# A helical minibinder against the ribonuclease P protein

The target was the ribonuclease P protein component from Syntrophobacteraceae: MTETRSGLPMGPNKRDDHRFRPHERLRKRSEYLRVKGEGRRLPCQRFVVNVAPNGLDHHRLGLIVQKRFWNAVQRNRIKRCLREWFRLHKHRLPGPGKDIVVIARPGVERLKMPEMAEQLNRCLGMHPKRRS

The starting design was a 79-residue minibinder: MTENQKERLKIKEELEALYDQFKELQKQNAGNEEFEKLLTDFYFYWSLFNALYVEAKDDAPPEVDFLPDIKAELKKFAQ

The binder's second helix lay across the target's nonpolar strand residues Val48, Ile64 and Ile103. On one side ran a target helix bearing Arg29, Tyr32, Leu33 and Lys36; on the other stood target Gln66, Arg68 and Phe69. All structures and binding outcomes were computed, and none was measured experimentally.

Each mutant was made from the best design so far, the incumbent, and its replacements were kept only where stated. Residues not labelled as the target's belong to the binder.

## 1. Position 48

Methionine in place of Leu48 decreased predicted affinity. This second-helix leucine had rested against target Tyr32, Leu33 and Ile64. A flexible, unbranched chain may have fitted less well, but the mutant could not be placed reliably.

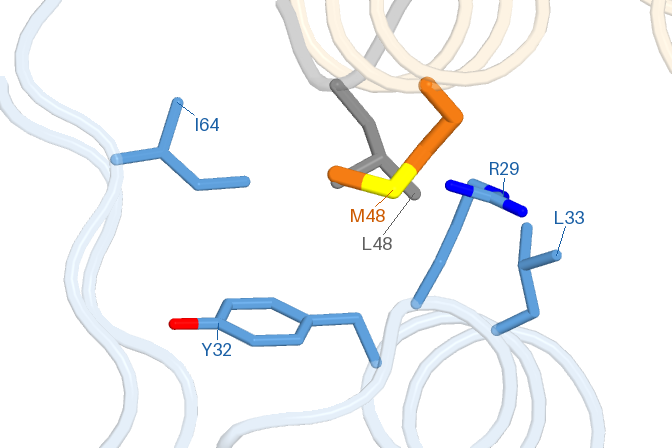
Methionine (orange) in place of Leu48 (gray), with target Arg29, Tyr32, Leu33 and Ile64 (blue). Only one of the repeated predictions is pictured each time, with dashes for its possible hydrogen bonds; only those that persist from model to model count as bonds in the text.

## 2. Positions 41, 46 and 67

With asparagine in place of Asp41, tyrosine in place of Trp46 and aspartate in place of Leu67, the mutant was predicted to bind more weakly. Asp41 had formed a salt bridge with target Lys36, and Trp46 had covered target Gln66, Arg68 and Phe69; Leu67 had no lasting target partner. No dependable arrangement emerged to show which change mattered.

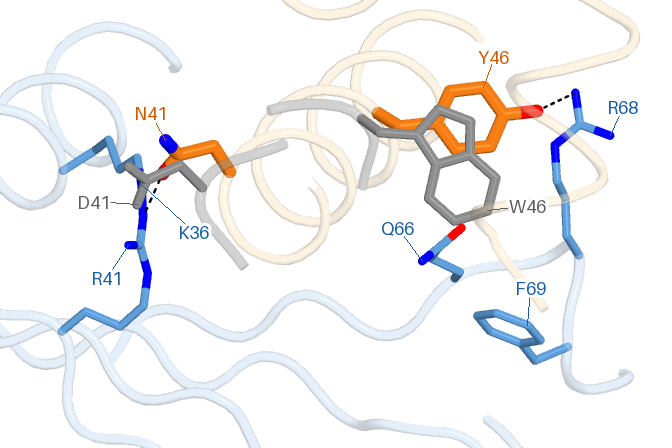
Tyrosine in place of Trp46 and asparagine in place of Asp41, with target Lys36, Gln66, Arg68 and Phe69.

## 3. Position 51

Threonine in place of Ala51 was computed to be unfavorable. This second-helix alanine had made no consistent target contact, and the mutant's placement was uncertain, so contacts left the result unexplained. Threonine's poorer helix propensity may have contributed.

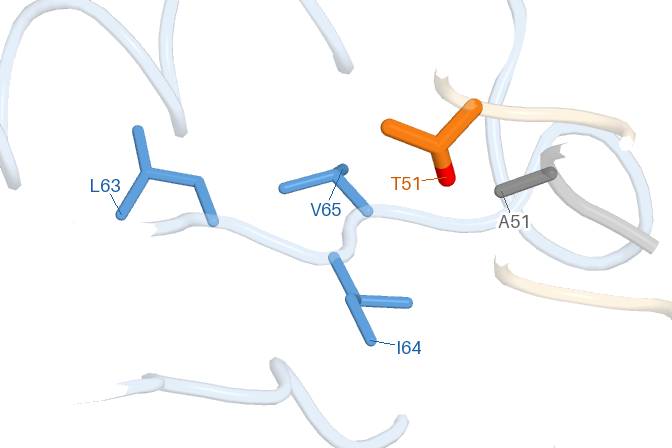
Threonine in place of Ala51, with target Leu63, Ile64 and Val65.

## 4. Position 45

Aspartate in place of Tyr45 increased predicted affinity, and the mutant became the incumbent. Tyrosine had leaned on target Leu33 and Lys36; aspartate touched only the lysine, whose salt bridge passed from Asp41 to Glu14. Meanwhile Tyr43 reached target Pro106, and Phe44 target Val48. A small acid plausibly suited this basic edge better than a bulky ring.

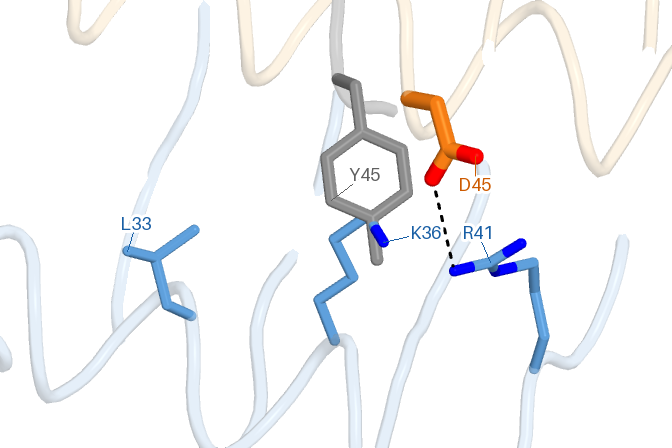
Aspartate in place of Tyr45, with target Leu33, Lys36 and Arg41.

## 5. Position 67

The mutant with aspartate in place of Leu67 was expected to be a weaker binder. Leu67, in the third helix, had lain outside the interface, and the new complex was poorly defined. Exchanging a nonpolar side chain for a charge perhaps disturbed the binder's own fold.

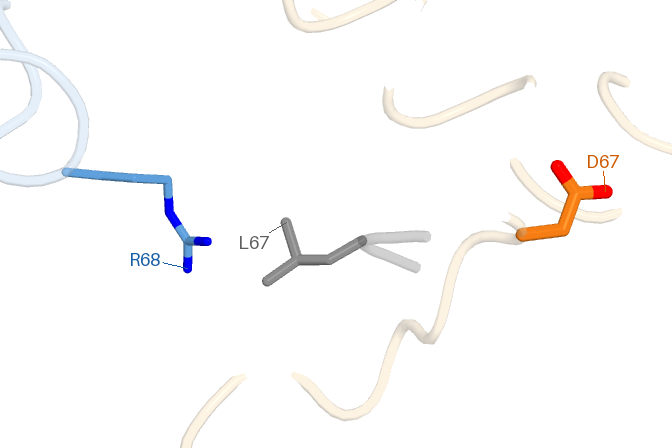
Aspartate in place of Leu67, overlaid on the earlier design's pose, with target Arg68.

## 6. Positions 46, 48 and 50

Tyrosine in place of Trp46, methionine in place of Leu48 and alanine in place of Asn50 gave a mutant predicted to bind far more tightly. All three were carried forward.

Tyr46 hydrogen-bonded to target Gln66 and Arg68 while still lying against target Phe69. Met48 kept the leucine's partners, by then target Tyr32, Lys36 and Ile64, and Ala50 touched target Gln66 where asparagine had hydrogen-bonded. The first helix also gained contacts: Tyr19 met target Phe69, Glu16 met target Arg68, and Asp20 formed a salt bridge with that arginine.

This broader interface may explain the gain. Tyr46 and Met48 had each appeared in unfavorable mutants, so context seemed to matter, and no single replacement could be credited.

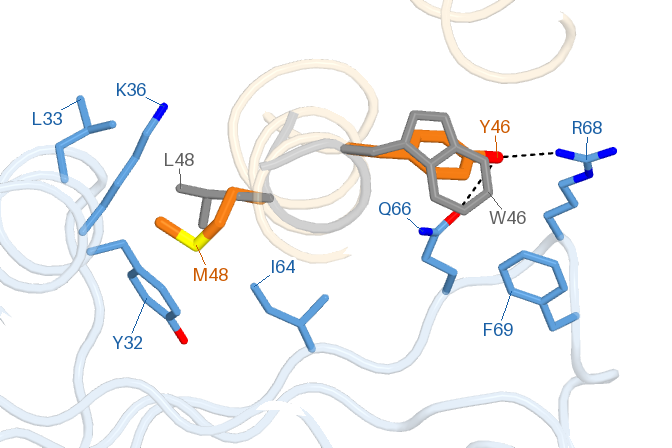
Methionine in place of Leu48 and tyrosine in place of Trp46, with target Tyr32, Ile64, Gln66, Arg68 and Phe69.

## 7. Positions 47, 48 and 51

Lysine in place of Ser47, glutamine in place of Met48 and methionine in place of Ala51 were together computed to be highly unfavorable. Ser47 had hydrogen-bonded to target Gln66, and the other two had flanked target Ile64. The mutant found no convincing position, possibly because this snug patch could not accept the added bulk and polarity.

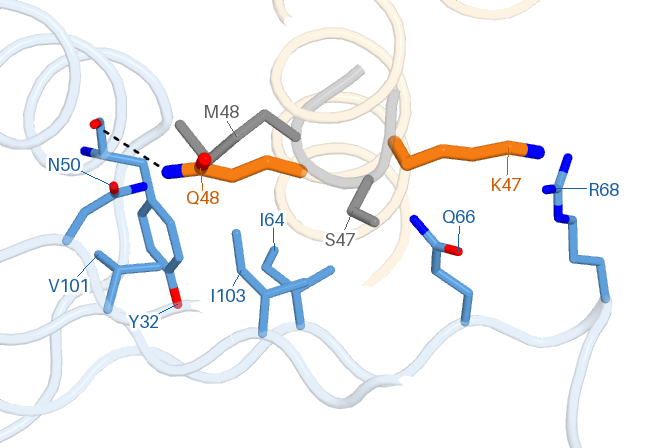
Glutamine in place of Met48 and lysine in place of Ser47, with target Tyr32, Ile64, Gln66 and Ile103.

## 8. Positions 16 and 48

Aspartate in place of Glu16 and alanine in place of Met48 left predicted affinity essentially unchanged, and the incumbent stood. Asp16 kept a backbone hydrogen bond to target Arg68 and added a salt bridge. Ala48 lost target Tyr32 and Lys36 and only grazed target Ile64. Either the effects cancelled or methionine's bulk mattered little.

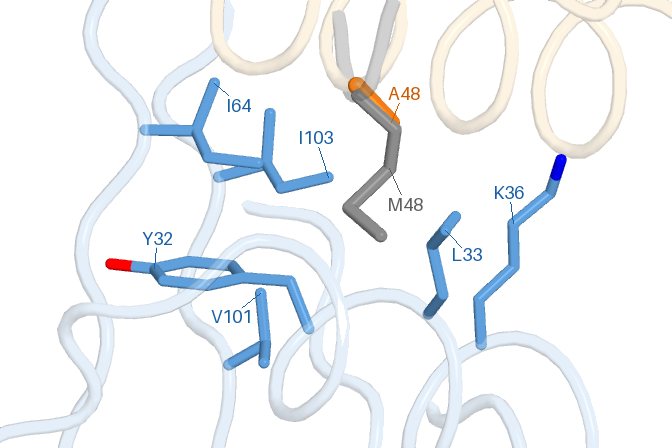
Alanine in place of Met48, with target Tyr32, Lys36 and Ile64.

## 9. Positions 19, 44 and 63

With isoleucine in place of Tyr19, leucine in place of Phe44 and valine in place of Glu63, predicted affinity decreased. Leu44 retained phenylalanine's partners, and loop residue Glu63 had only brushed target Leu33. Ile19, however, no longer reached target Phe69, and Asp20 lost its salt bridge to target Arg68. These first-helix losses were a possible cause.

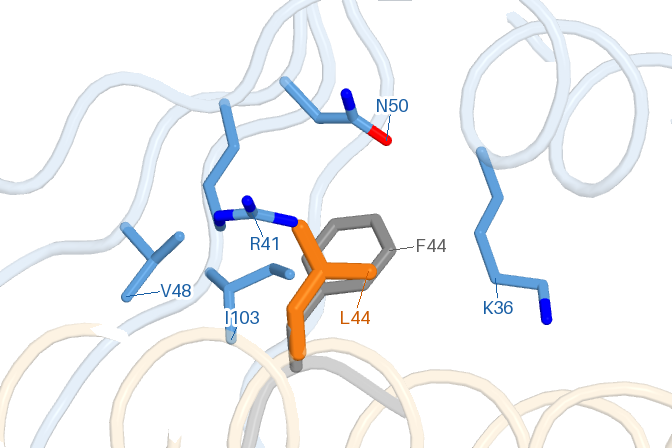
Leucine in place of Phe44, with target Lys36, Arg41, Val48, Asn50 and Ile103.

## 10. Positions 51 and 58

Aspartate in place of Ala51 and glutamate in place of Asp58 yielded a mutant expected to be a much weaker binder. Ala51 had sat against target Ile64, and loop residue Asp58 had paired with target Arg29. The binder now docked differently, with Asp51 engaging target Tyr32 and Arg83, and Glu58 skimming target Arg27. A charge may have been unwelcome beside the isoleucine.

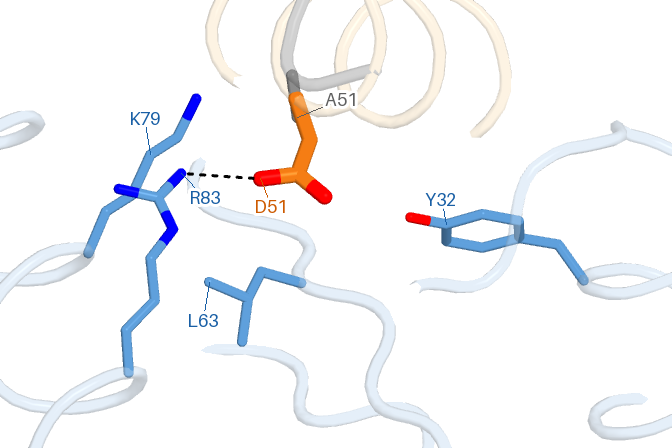
Aspartate in place of Ala51, the old binder overlaid on the new pose, with target Tyr32 and Arg83.

## 11. Positions 40 and 46

Methionine in place of Thr40 and valine in place of Tyr46 sharply decreased predicted affinity. Met40 kept target Val48 and added target Pro43, but Val46 held none of tyrosine's partners, and Ala50 parted from target Gln66. Valine, short and lacking a hydroxyl, probably cost more than any extra packing repaid.

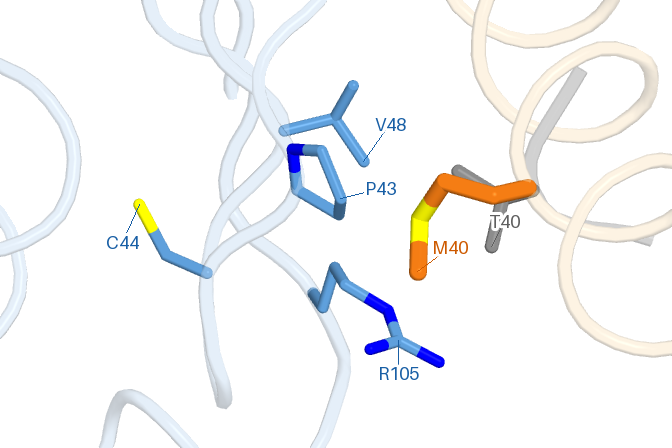
Methionine in place of Thr40, with target Pro43, Val48 and Arg105.

## 12. Positions 19 and 43

The mutant with aspartate in place of Tyr19 and histidine in place of Tyr43 was predicted to bind far more weakly. Tyr43 had nestled among target Phe69, Ile103, Arg105 and Pro106 and hydrogen-bonded to the backbone of target Ala104; the smaller histidine made no persistent contact. Asp19 left target Phe69 and took over Asp20's salt bridge to target Arg68, apparently a poor exchange for the packing of two rings.

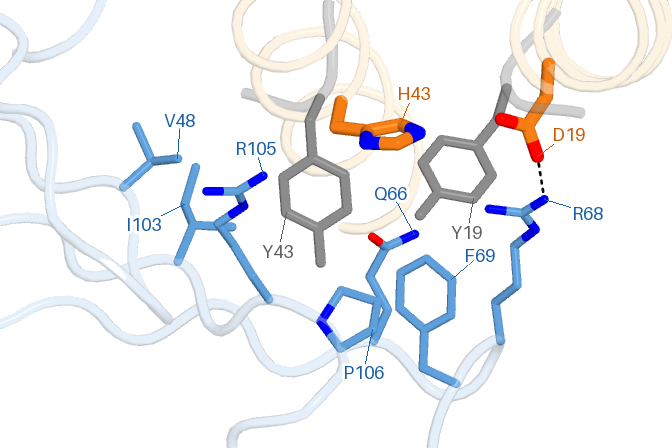
Histidine in place of Tyr43 and aspartate in place of Tyr19, with target Arg68, Phe69, Ile103 and Arg105.

## 13. Position 16

Glutamine in place of Glu16 was computed to be strongly unfavorable. The backbone hydrogen bond and packing with target Arg68 disappeared, as did Tyr43's packing against target Ala104 and Ala50's against target Gln66. Since the two side chains are similar in size, the negative charge probably helped hold the first helix near the arginine.

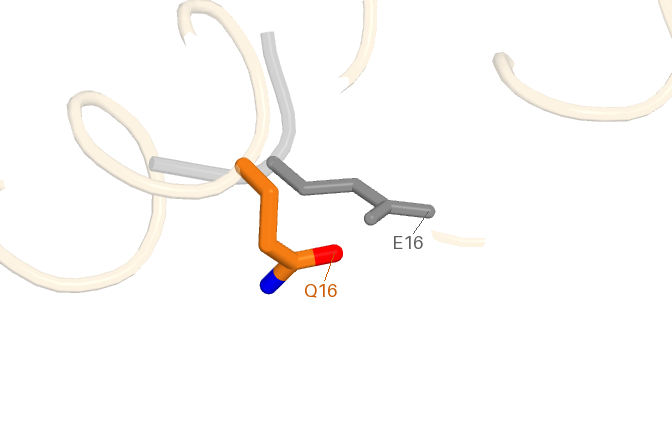
Glutamine in place of Glu16, the old binder overlaid on the new pose.

## 14. Position 46

With aspartate in place of Tyr46, predicted affinity decreased steeply. Tyrosine had linked target Gln66, Arg68 and Phe69, whereas the mutant had no well-defined binding mode. Even near an arginine, an acid seemed unable to substitute for the ring's reach and surface.

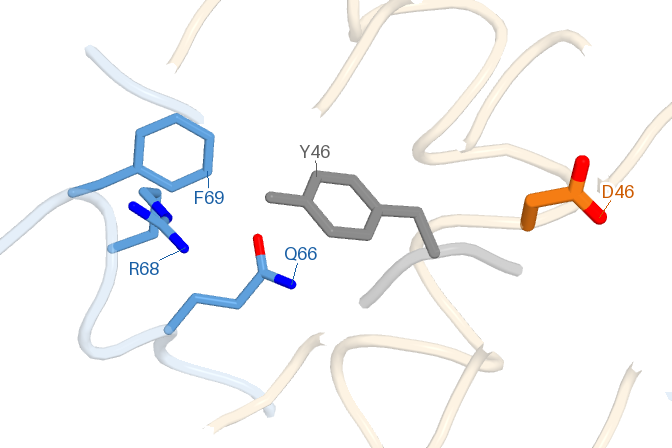
Aspartate in place of Tyr46, with target Gln66, Arg68 and Phe69.

## 15. Positions 30 and 41

Proline in place of Ala30 and asparagine in place of Asp41 produced a mutant expected to be a stronger binder, and it became the incumbent. Asp41's salt bridge, by then with target Arg41, gave way to a hydrogen bond. Neither residue at loop position 30 engaged the target. The contacts did not explain the gain, though proline may have stiffened the loop.

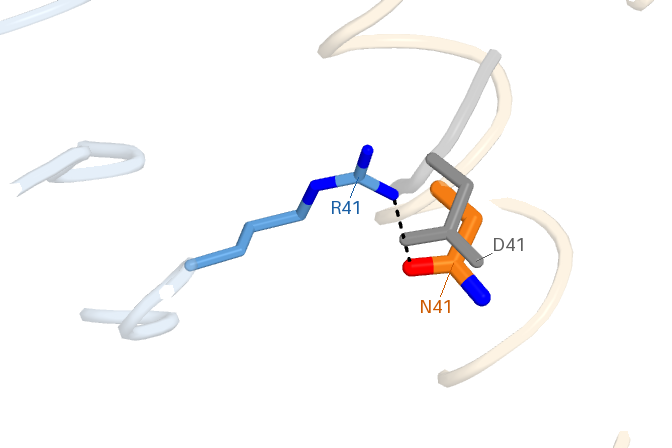
Asparagine in place of Asp41, with target Arg41.

## 16. Position 52

Glutamate in place of Leu52 greatly decreased predicted affinity. Leucine had lain against target Arg29, Tyr32 and Leu33, its backbone hydrogen-bonded to the arginine. The binder shifted, and Glu52 formed a salt bridge with target Lys67 instead. The ion pair apparently could not make up for the lost nonpolar packing.

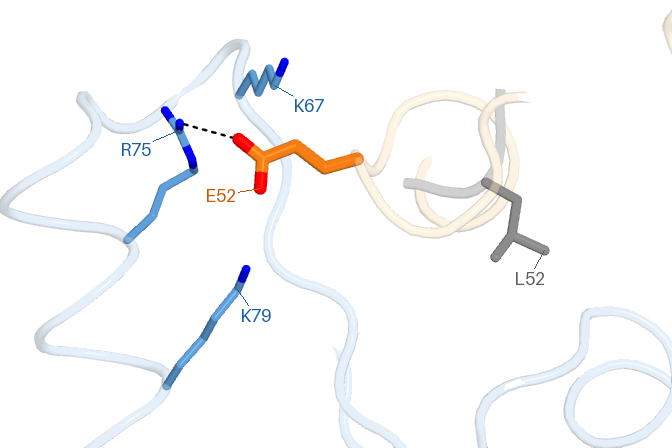
Glutamate in place of Leu52, the old binder overlaid on the new pose, with target Lys67, Arg75 and Lys79.

## 17. Positions 43 and 44

With asparagine in place of Tyr43 and tryptophan in place of Phe44, the mutant was predicted to bind much more weakly. Both original rings had met target Ile103, and Phe44 also target Lys36, Arg41, Val48 and Asn50. No trustworthy complex resulted; a gap at 43, crowding at 44 or both could have been responsible.

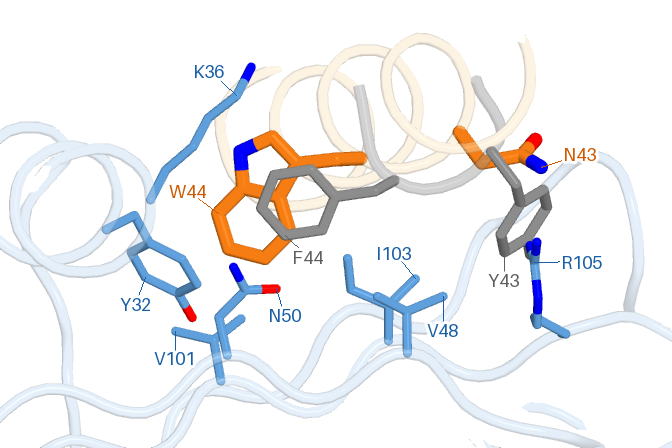
Tryptophan in place of Phe44 and asparagine in place of Tyr43, with target Lys36, Val48, Ile103 and Arg105.

## 18. Positions 44 and 47

Glutamine in place of Phe44 and leucine in place of Ser47 were computed to be very unfavorable. Gln44 hydrogen-bonded to target Asn50 but lost target Arg41 and Ile103. Leu47 touched target Gln66 and Ile103 without serine's hydrogen bond, while Tyr19 lost target Phe69 and Asp20 lost target Arg68. Reversing the polar and nonpolar pattern probably mismatched the surface.

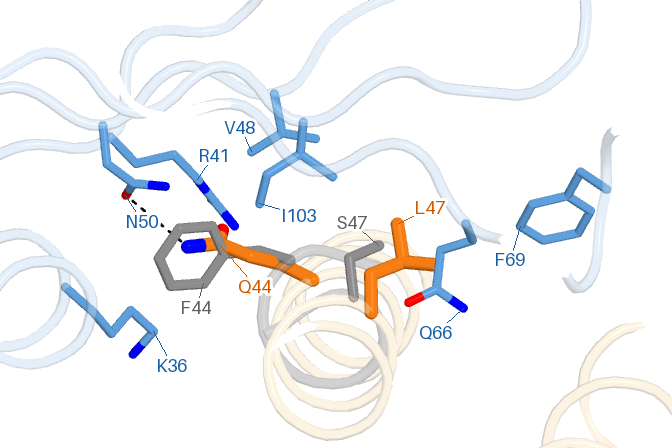
Glutamine in place of Phe44 and leucine in place of Ser47, with target Val48, Asn50, Gln66 and Ile103.

## 19. Position 43

Isoleucine in place of Tyr43 gave a mutant expected to be a weaker binder. Of tyrosine's partners only target Arg105 remained, and the hydrogen bond to target Ala104 was gone. Nonpolar character alone seemed insufficient here.

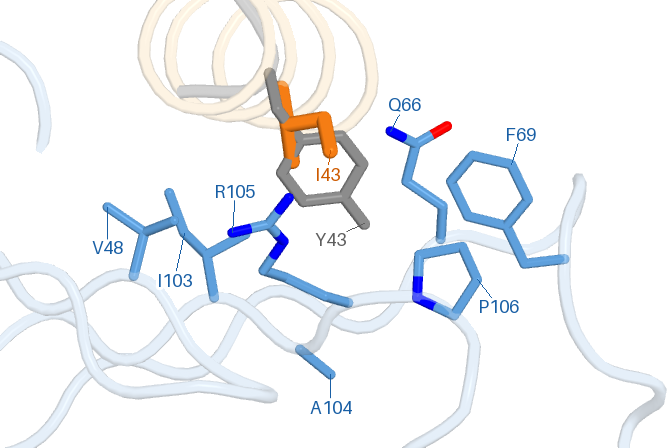
Isoleucine in place of Tyr43, with target Phe69, Ile103, Ala104, Arg105 and Pro106.

## The resulting design and the target's preferences

Mutant 15 was the best overall, predicted to bind far more tightly than the starting design. It carried Pro30, Asn41, Asp45, Tyr46, Met48 and Ala50: MTENQKERLKIKEELEALYDQFKELQKQNPGNEEFEKLLTNFYFDYSMFAALYVEAKDDAPPEVDFLPDIKAELKKFAQ

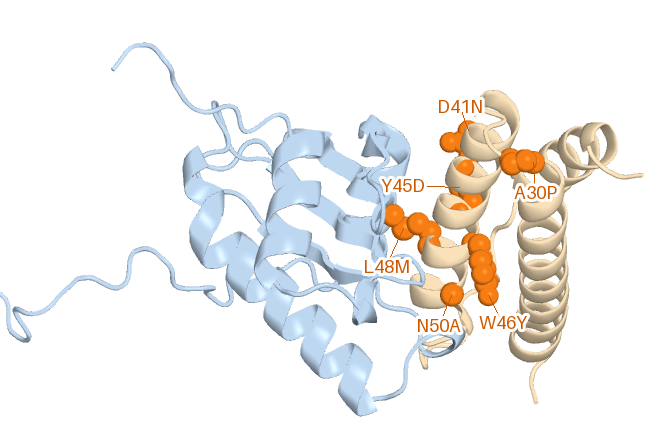
The final complex, target pale blue and binder pale orange, with side chains that differ from the start as orange spheres.

The predictions favored an aromatic center on the second helix: Tyr43 reaching the backbone of target Ala104, Phe44 over target Val48 and Ile103, and Tyr46 joining target Gln66, Arg68 and Phe69. Beside these they favored small residues at 47 and 51, and nonpolar Leu52 against the target helix. Preferences at 48 depended on context.

At the rim, they favored Tyr19 against target Phe69, acids at 16 and 20 near target Arg68, and Asp45, which ended in a salt bridge with target Lys36. They argued against shrinking the central tyrosines, neutralizing position 16, or placing acids at 46, 52, 67 and probably 51. Even on this basic target, negative charge seemed useful at the edges, with close packing preserved in the middle.